Edits to a nanobody modelled against a Kitasatospora tail assembly chaperone

Target, a tail assembly chaperone from Kitasatospora cheerisanensis KCTC 2395, or possibly one domain of it: MTNTPVSLAGLMQEAEQTYTGLPIELRAGGTATLLNPVMLDDETREHAVELMAALDAADGTSIGDQVDAVRTALVSVADDQDAVHEEIRDWPVPALLLVLQHYMKAVQLGEASSSSS

Starting binder, a 115-residue nanobody (VHH), numbered sequentially along the chain: EVQLVESGGGLVQTGDSLRLSCAASGSDVSDYSMAWFRQAPGKQRELVARVRPDGSTRYADFAKVRFTISRDTAKQTVYLQMSSLRPEDTAVYYCAVLQGLSGYWGQGTQVTVSS

Here is the predicted structure of the unmutated complex.
């Protein structure tokens, strides 16, 4: 047990371990991360939340439009948006839907409850 | 459980104004952002405007000049004032309470703008 004062730097290190995202392996090499919304800046986070909410309620008739919306939302939460855009642009529909499911699960598991934060 | 009921939609002509209302019941929504989305047939649902509990707002680009979102926290109601309406604004307008990566939705209210 430690009684040391908390610091911003120490808390941010802890936050990175607490509010994990979903890493994606890039075919071009390396990884990029679909970030937990808590780790995004305020403007980016709000934009991503709005895109994800729209996806949750999507009622469009075109599967192509729905898939394009999924790609846009995933890129919006990426730490390296250009790299993720290039990686997922040609992913088949099942992969895009599954990665979205994995992302939603990952950020809910690592997210502090909105009622607790 | 939160219930949202939209009202104020209808058939109007290009250049007209409308005011949409959305009343929340079932739970207190004062601490959550509220938003208006819209969906035209065959298109993806899109944000129109969002208002935070502190009153700060965000608008989609198409809405920034012509639409105003506001809320009355005491009445648990959010409003969308739409002016200078155009045929491309024709859509079902949905009220939402935003919680995390999802939200509670109303049934929608139809806005139709004729030329």
């Amino acid at each position: 047990m430690t009684n040391t004062p908390v610091s911003l730097a120490g808390l941010m290190q802890e936050a990175e371990q607490t509010y994990t995202g979903l890493p994606i392996e890039l075919r071009a090499g390396g990884t990029a991360t679909l970030l937990n919304p808590v780790m995004l800046d305020d403007e980016t986070r709000e934009h991503a939340v709005e895109l994800m909410a729209a996806l949750d309620a999507a009622d469009g008739t075109s599967i192509g439009d729905q898939v394009d919306a999924v790609r846009t939302a995933l890129v919006s939460v990426a730490d390296d948006q250009d790299a993720v855009h290039e990686e997922i642009r040609d992913w088949p529909v099942p992969a895009l839907l599954l990665v979205l499911q994995h992302y939603m699960k990952a950020v809910q598991l690592g997210e502090a409850s909105s009622s607790s934060s | 459980e939160v219930q949202l009921v939209e009202s104020g939609g209808g058939l109007v002509q290009t250049g007209d104004s409308l005011r949409l209302s959305c009343a929340a019941s079932g739970s207190d929504v004062s601490d959550y952002s509220m938003a208006w989305f819209r969906q035209a047939p065959g298109k993806q649902r899109e944000l129109v405007a969002r208002v935070r509990p502190d009153g700060s707002t965000r608008y989609a680009d198409f809405a920034k000049v012509r639409f105003t979102i506001s809320r009355d926290t005491a009445k648990q109601t959010v409003y969308l004032q739409m002016s200078s309406l155009r045929p491309e604004d024709t859509a079902v307008y949905y009220c939402a309470v935003l919680q995390g990566l999802s939200g509670y939705w109303g049934q929608g209210t139809q806005v139709t703008v004729s030329s």

The site is mostly helical. In the starting model, binder CDR2 residues R50, R52 and R58 form salt bridges with an acidic patch made of target E46 and E50. Binder L101, in CDR3, lies against target P37, V49, M52 and M104. Framework residues F37, R45, L47 and W105 rest on target A54, A57, E50 and A53, respectively.

All structures and outcomes here are computed predictions, and none comes from an experiment. Each trial edits the binder and is compared with the baseline, the best design up to that point.

Trial 1. Given L101F, the variant is expected to surpass the baseline in binding the target. The phenylalanine keeps the leucine's contacts with target P37, V49, M52 and M104 and also reaches target Y103, so the larger ring probably fills this hydrophobic pocket better. Elsewhere, binder Q39 gains a hydrogen bond to target T61, and binder R58 stops resting against target H47. L101F is carried forward.

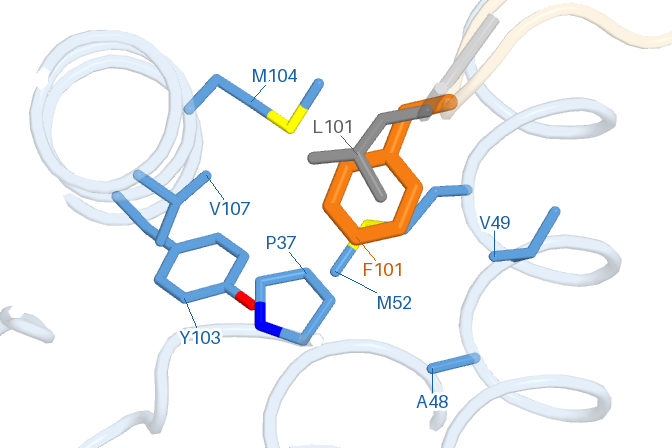
L101F, with the old side chain in gray, the new one in orange and target residues, including P37, V49, M52, Y103 and M104, in blue. Dashes in these pictures mark polar contacts in a single prediction; the description keeps to bonds found in a majority of the models.

Trial 2. Within the binder, the CDR2 change R58E is predicted to decrease affinity sharply. The arginine lies along target E46 and E50 and forms a salt bridge with E50, whereas the variant cannot be placed reliably. A negative charge at this position would plausibly be repelled by those glutamates.

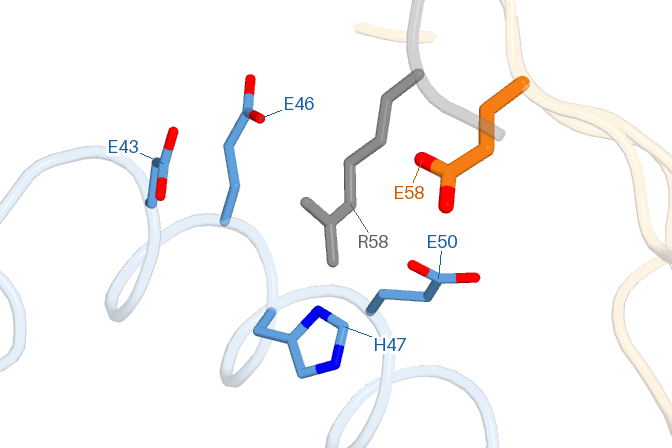
R58E beside target E43, E46, H47 and E50.

Trial 3. The binder bearing R58M, G100R and F101Y is predicted to underperform the baseline by a wide margin. No dependable complex emerges. The edits remove the charge that pairs with target E50, put a long side chain where glycine grazes target V49, and add a hydroxyl to the ring in the pocket. Their effects cannot be separated.

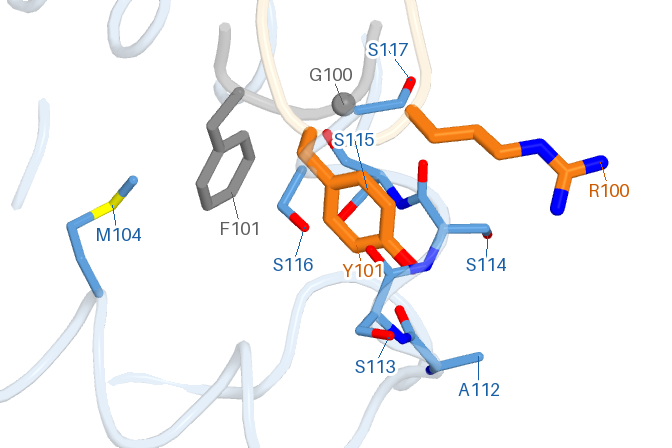
F101Y and G100R, laid onto the earlier design's pose, with target M104 and A112 to S117.

Trial 4. Calculations indicate that R52M, in CDR2, strongly favors complex formation. The arginine's salt bridge with target E46 gives way to a light methionine contact, while binder R58 gains a salt bridge with target E43. One possible reason is that removing one of several clustered positive charges lets the others pair more favorably. R52M joins the baseline, in which binder F101 also contacts target A48 and makes a backbone-to-backbone hydrogen bond with target A53.

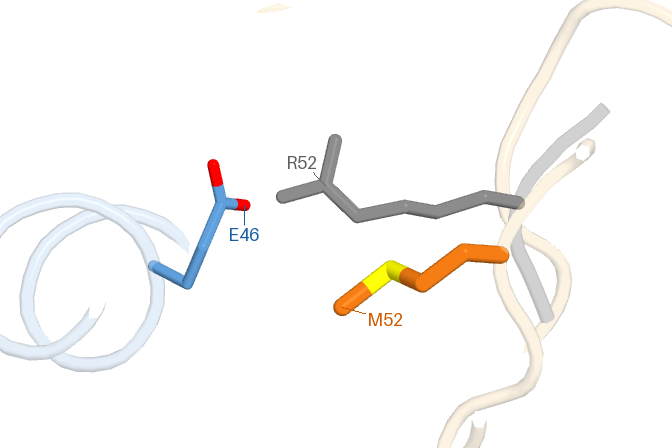
R52M next to target E46.

Trial 5. Given the CDR3 edits L98V, G100S and F101L, the variant is expected to fall far short of the baseline. Its position on the target is uncertain. In the baseline, binder L98 brushes target V49 and A53, G100 brushes V49, and F101 occupies the pocket. Returning to leucine undoes the edit of trial 1, but the other edits may also contribute.

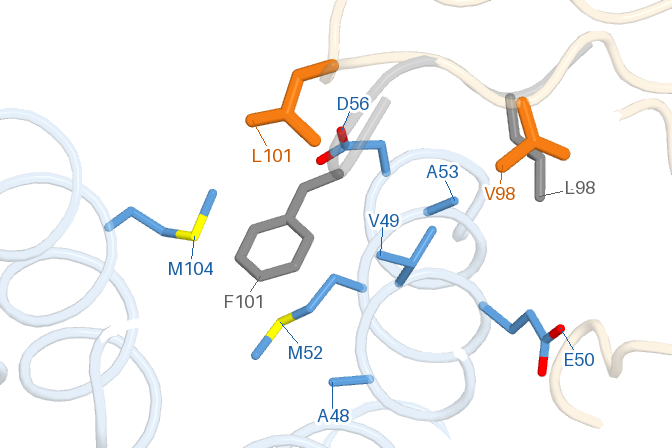
F101L and L98V, laid onto the earlier design's pose, near target V49, M52, A53 and M104.

Trial 6. The F101Y change on its own greatly decreases the binder's predicted affinity. The phenylalanine sits among target P37, A48, V49, M52, Y103 and M104, while the tyrosine variant finds no convincing placement. A hydroxyl needs room and a polar partner, which it may not find with the loop in this form, although the contacts do not establish the cause.

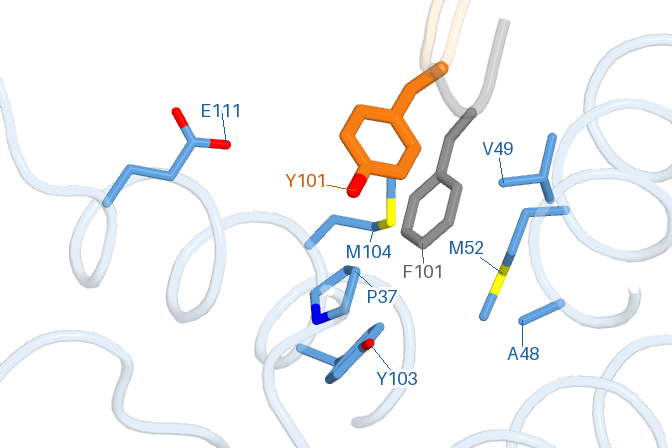
F101Y, laid onto the earlier design's pose, among target P37, A48, V49, M52, Y103 and M104.

Trial 7. The binder bearing G100M performs far below the baseline in the prediction. The glycine makes only glancing contact with target V49, yet replacing it leaves no trustworthy pose. Glycine takes little space and allows unusual backbone angles, and either property may help seat the neighboring ring.

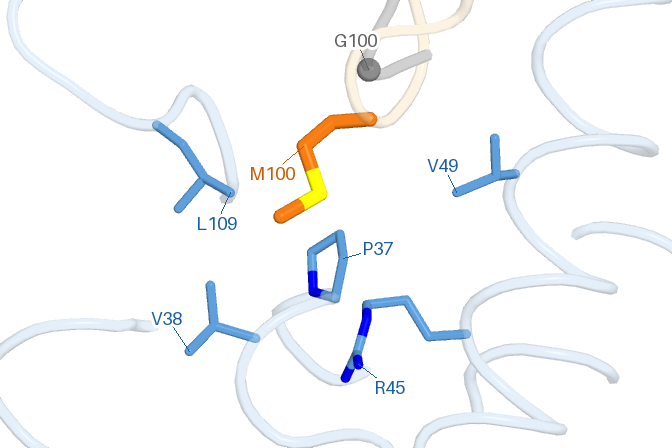
G100M near target P37, V38, R45, V49 and L109.

Trial 8. Calculations indicate that L98I, F101Y and G103A together favor complex formation. Binder Y101 retains all the phenylalanine's contacts and adds a hydrogen bond to target Y103. Binder I98 still skims target V49 but no longer A53, which binder A103 now touches lightly. Binder R58 loses its close packing with target E50 but keeps the salt bridge. Since F101Y alone fares badly in trial 6, one or both companion edits probably adjust the loop to accommodate tyrosine. All three are carried forward.

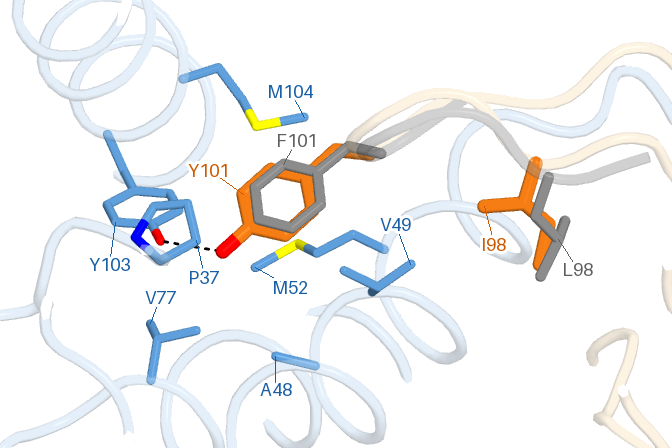
F101Y and L98I with target P37, A48, V49, M52, Y103 and M104.

Trial 9. Given R50N, I98F and Y101P, the variant is expected to bind much less well than the baseline. It moves to another surface, where binder N50 meets target P94, F98 meets target P92 and P94, and P101 meets target W91. Losing both the pocket ring and the R50 salt bridges with target E46 and E50 probably leaves little to hold the original site.

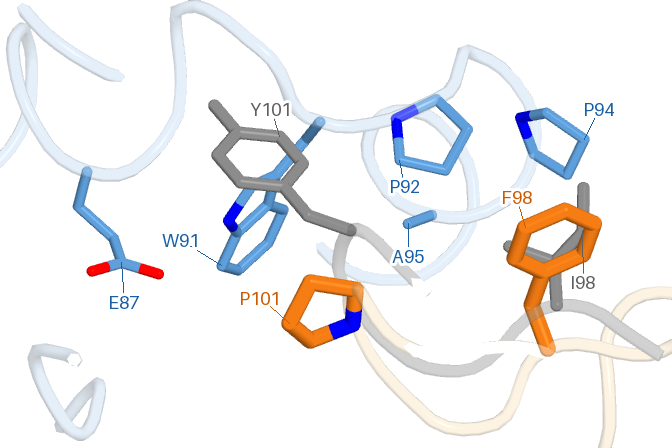
Y101P and I98F near target W91, P92 and P94, with the old binder laid onto the new pose.

Trial 10. Within the binder, the combination of R50K, Y101G and S102G is predicted to lower affinity steeply. The model settles on no clear arrangement. Lysine keeps the charge facing target E46 and E50 but lacks arginine's broad hydrogen-bonding group. The glycines remove the pocket ring and a serine that brushes target A53 and D56. An emptied pocket is a likely cause, though no edit is isolated.

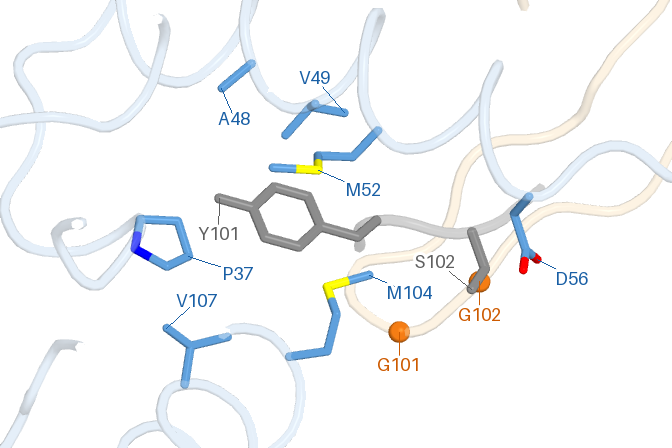
Y101G and S102G, laid onto the earlier design's pose, with target P37, V49, M52, D56 and M104.

Trial 11. The binder bearing R58V, G100I and S102T is predicted to underperform the baseline severely, and it cannot be positioned with confidence. Valine cannot reproduce the arginine's salt bridges with target E43 and E50, and branched side chains on both sides of binder Y101 may constrain the loop. Positions 58 and 100 are each sensitive to single edits, so the effect of S102T is unknown.

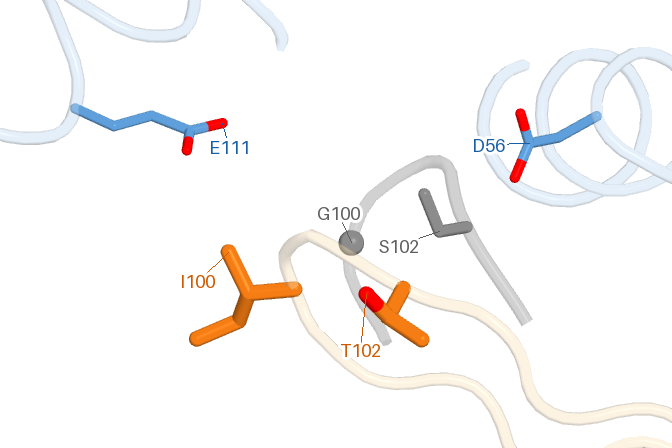
G100I and S102T, laid onto the earlier design's pose, with target D56 and E111.

Trial 12. Calculations indicate that R58Y strongly disfavors complex formation. The arginine bridges target E43 and E50 while lying against E46, and no credible pose remains without it. Tyrosine offers bulk and a hydrogen-bond donor, so the result suggests that these do not substitute for positive charge.

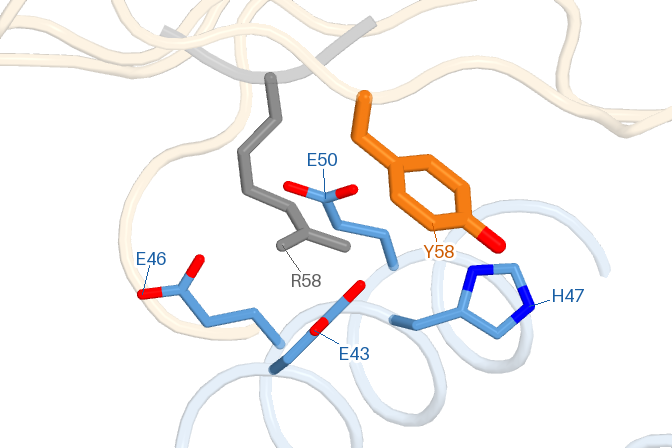
R58Y facing target E43, E46, H47 and E50.

Trial 13. Given R58H, the variant is expected to fall well short of the baseline. Its binding mode is again unresolved. Histidine is shorter than arginine and mostly uncharged at neutral pH, so it probably cannot span and pair with target E43 and E50.

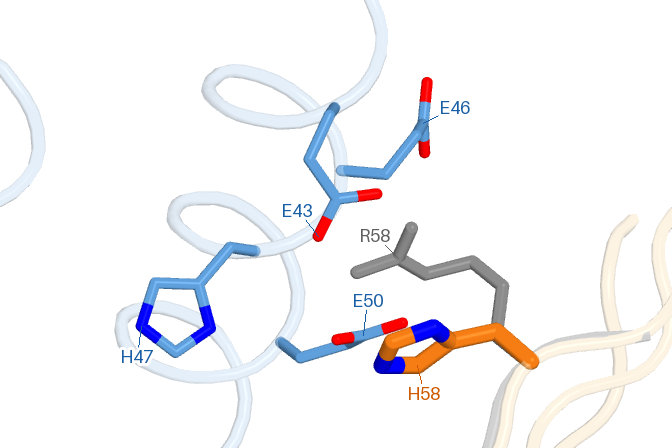
R58H, laid onto the earlier design's pose, with target E43, E46, H47 and E50.

Trial 14. The Y101H change markedly decreases the binder's predicted affinity. The pose shifts, and the histidine rests against target L109 in place of the tyrosine's pocket contacts. Binder M52 also loses its packing with target E46, and binder R58 its salt bridge with target E43. A smaller, more polar ring appears insufficient to anchor the loop, with consequences that reach CDR2.

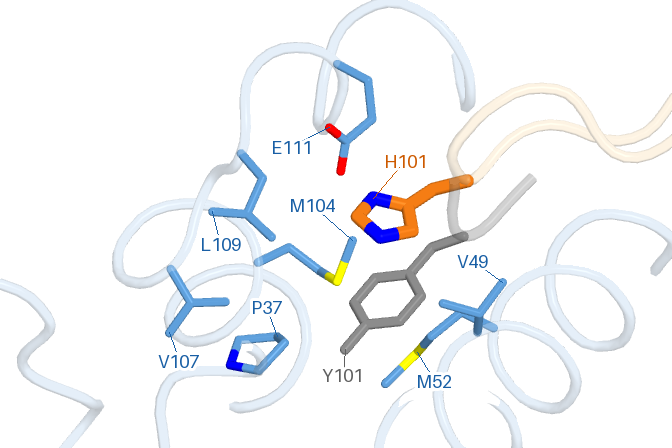
Y101H with target P37, V49, M52, M104 and L109.

Trial 15. The binder bearing Y101N is computed to perform much worse than the baseline, with no well-defined complex. Asparagine can form hydrogen bonds, but it is probably too short and polar to replace the ring against target P37, V49, M52 and M104.

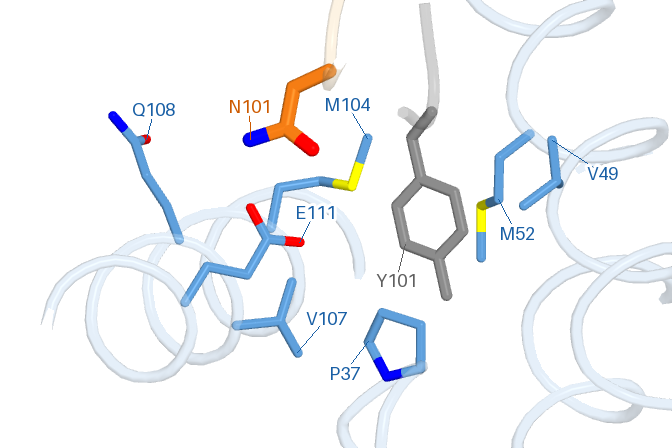
Y101N, laid onto the earlier design's pose, near target P37, V49, M52 and M104.

Trial 16. Calculations indicate that R50K, Y101D and A103L together disfavor complex formation. The binder adopts a different pose. Its K50 trades target E46 and E50 for a salt bridge with D59 and hydrogen bonds to the backbone of A53 and L55. Binder D101 lies outside the pocket against target D68, and binder L103 meets target E50 and L51. The cost of burying aspartate may drive the move, and the new contacts seem to compensate only partly.

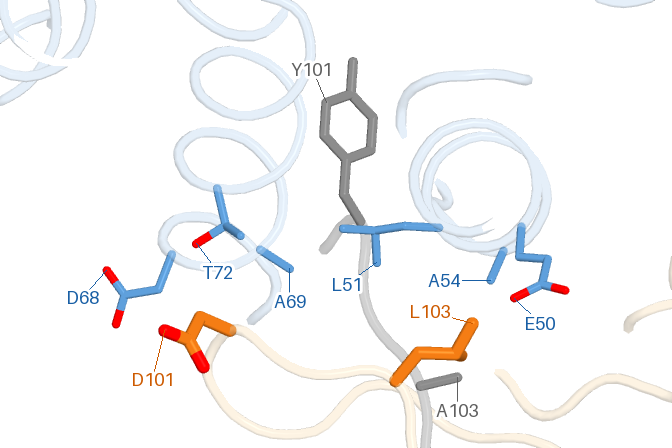
Y101D and A103L near target E50, L51 and D68, with the old binder laid onto the new pose.

The best design overall is that of trial 8, which differs from the start by R52M, L98I, L101Y and G103A. Its interface is modelled with confidence, and it is predicted to bind far better than the starting binder.

Final sequence: EVQLVESGGGLVQTGDSLRLSCAASGSDVSDYSMAWFRQAPGKQRELVARVMPDGSTRYADFAKVRFTISRDTAKQTVYLQMSSLRPEDTAVYYCAVIQGYSAYWGQGTQVTVSS

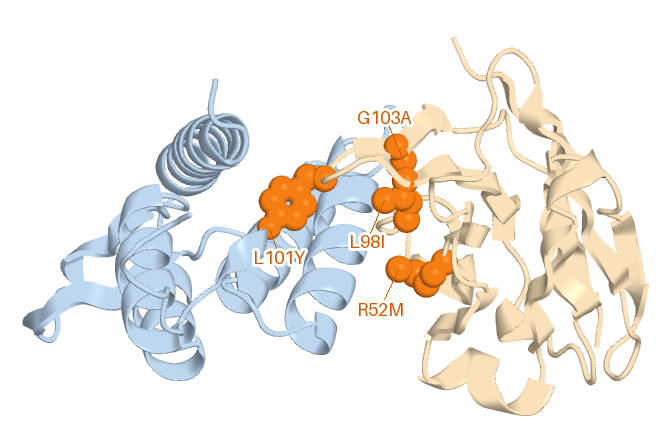
The final complex, with the target in pale blue, the binder in pale orange and side chains that differ from the start as orange spheres.

For this target, the predictions favor a large aromatic side chain at binder position 101, in the pocket formed by target P37, A48, V49, M52, Y103 and M104. Phenylalanine improves on leucine, while tyrosine is favored only in the variant that also introduces I98 and A103. Histidine and asparagine fare poorly, as do combinations containing glycine, proline or aspartate there. The adjacent position 100 is best left as glycine.

At the acidic patch, the predictions favor arginine at binder position 58, pairing with target E43 and E50; acidic, aromatic and other uncharged replacements are to be avoided. Binder R50, which pairs with target E46 and E50, is also worth keeping, although it is only ever changed alongside position 101. Positive charge is not favored everywhere, since methionine does much better than arginine at position 52. The unedited framework completes the modelled interface, with binder F37, L47, R45 and W105 against target A54, E50 and A57, and Q39, K43 and Q44 making hydrogen bonds to target T61 or the backbone of A54.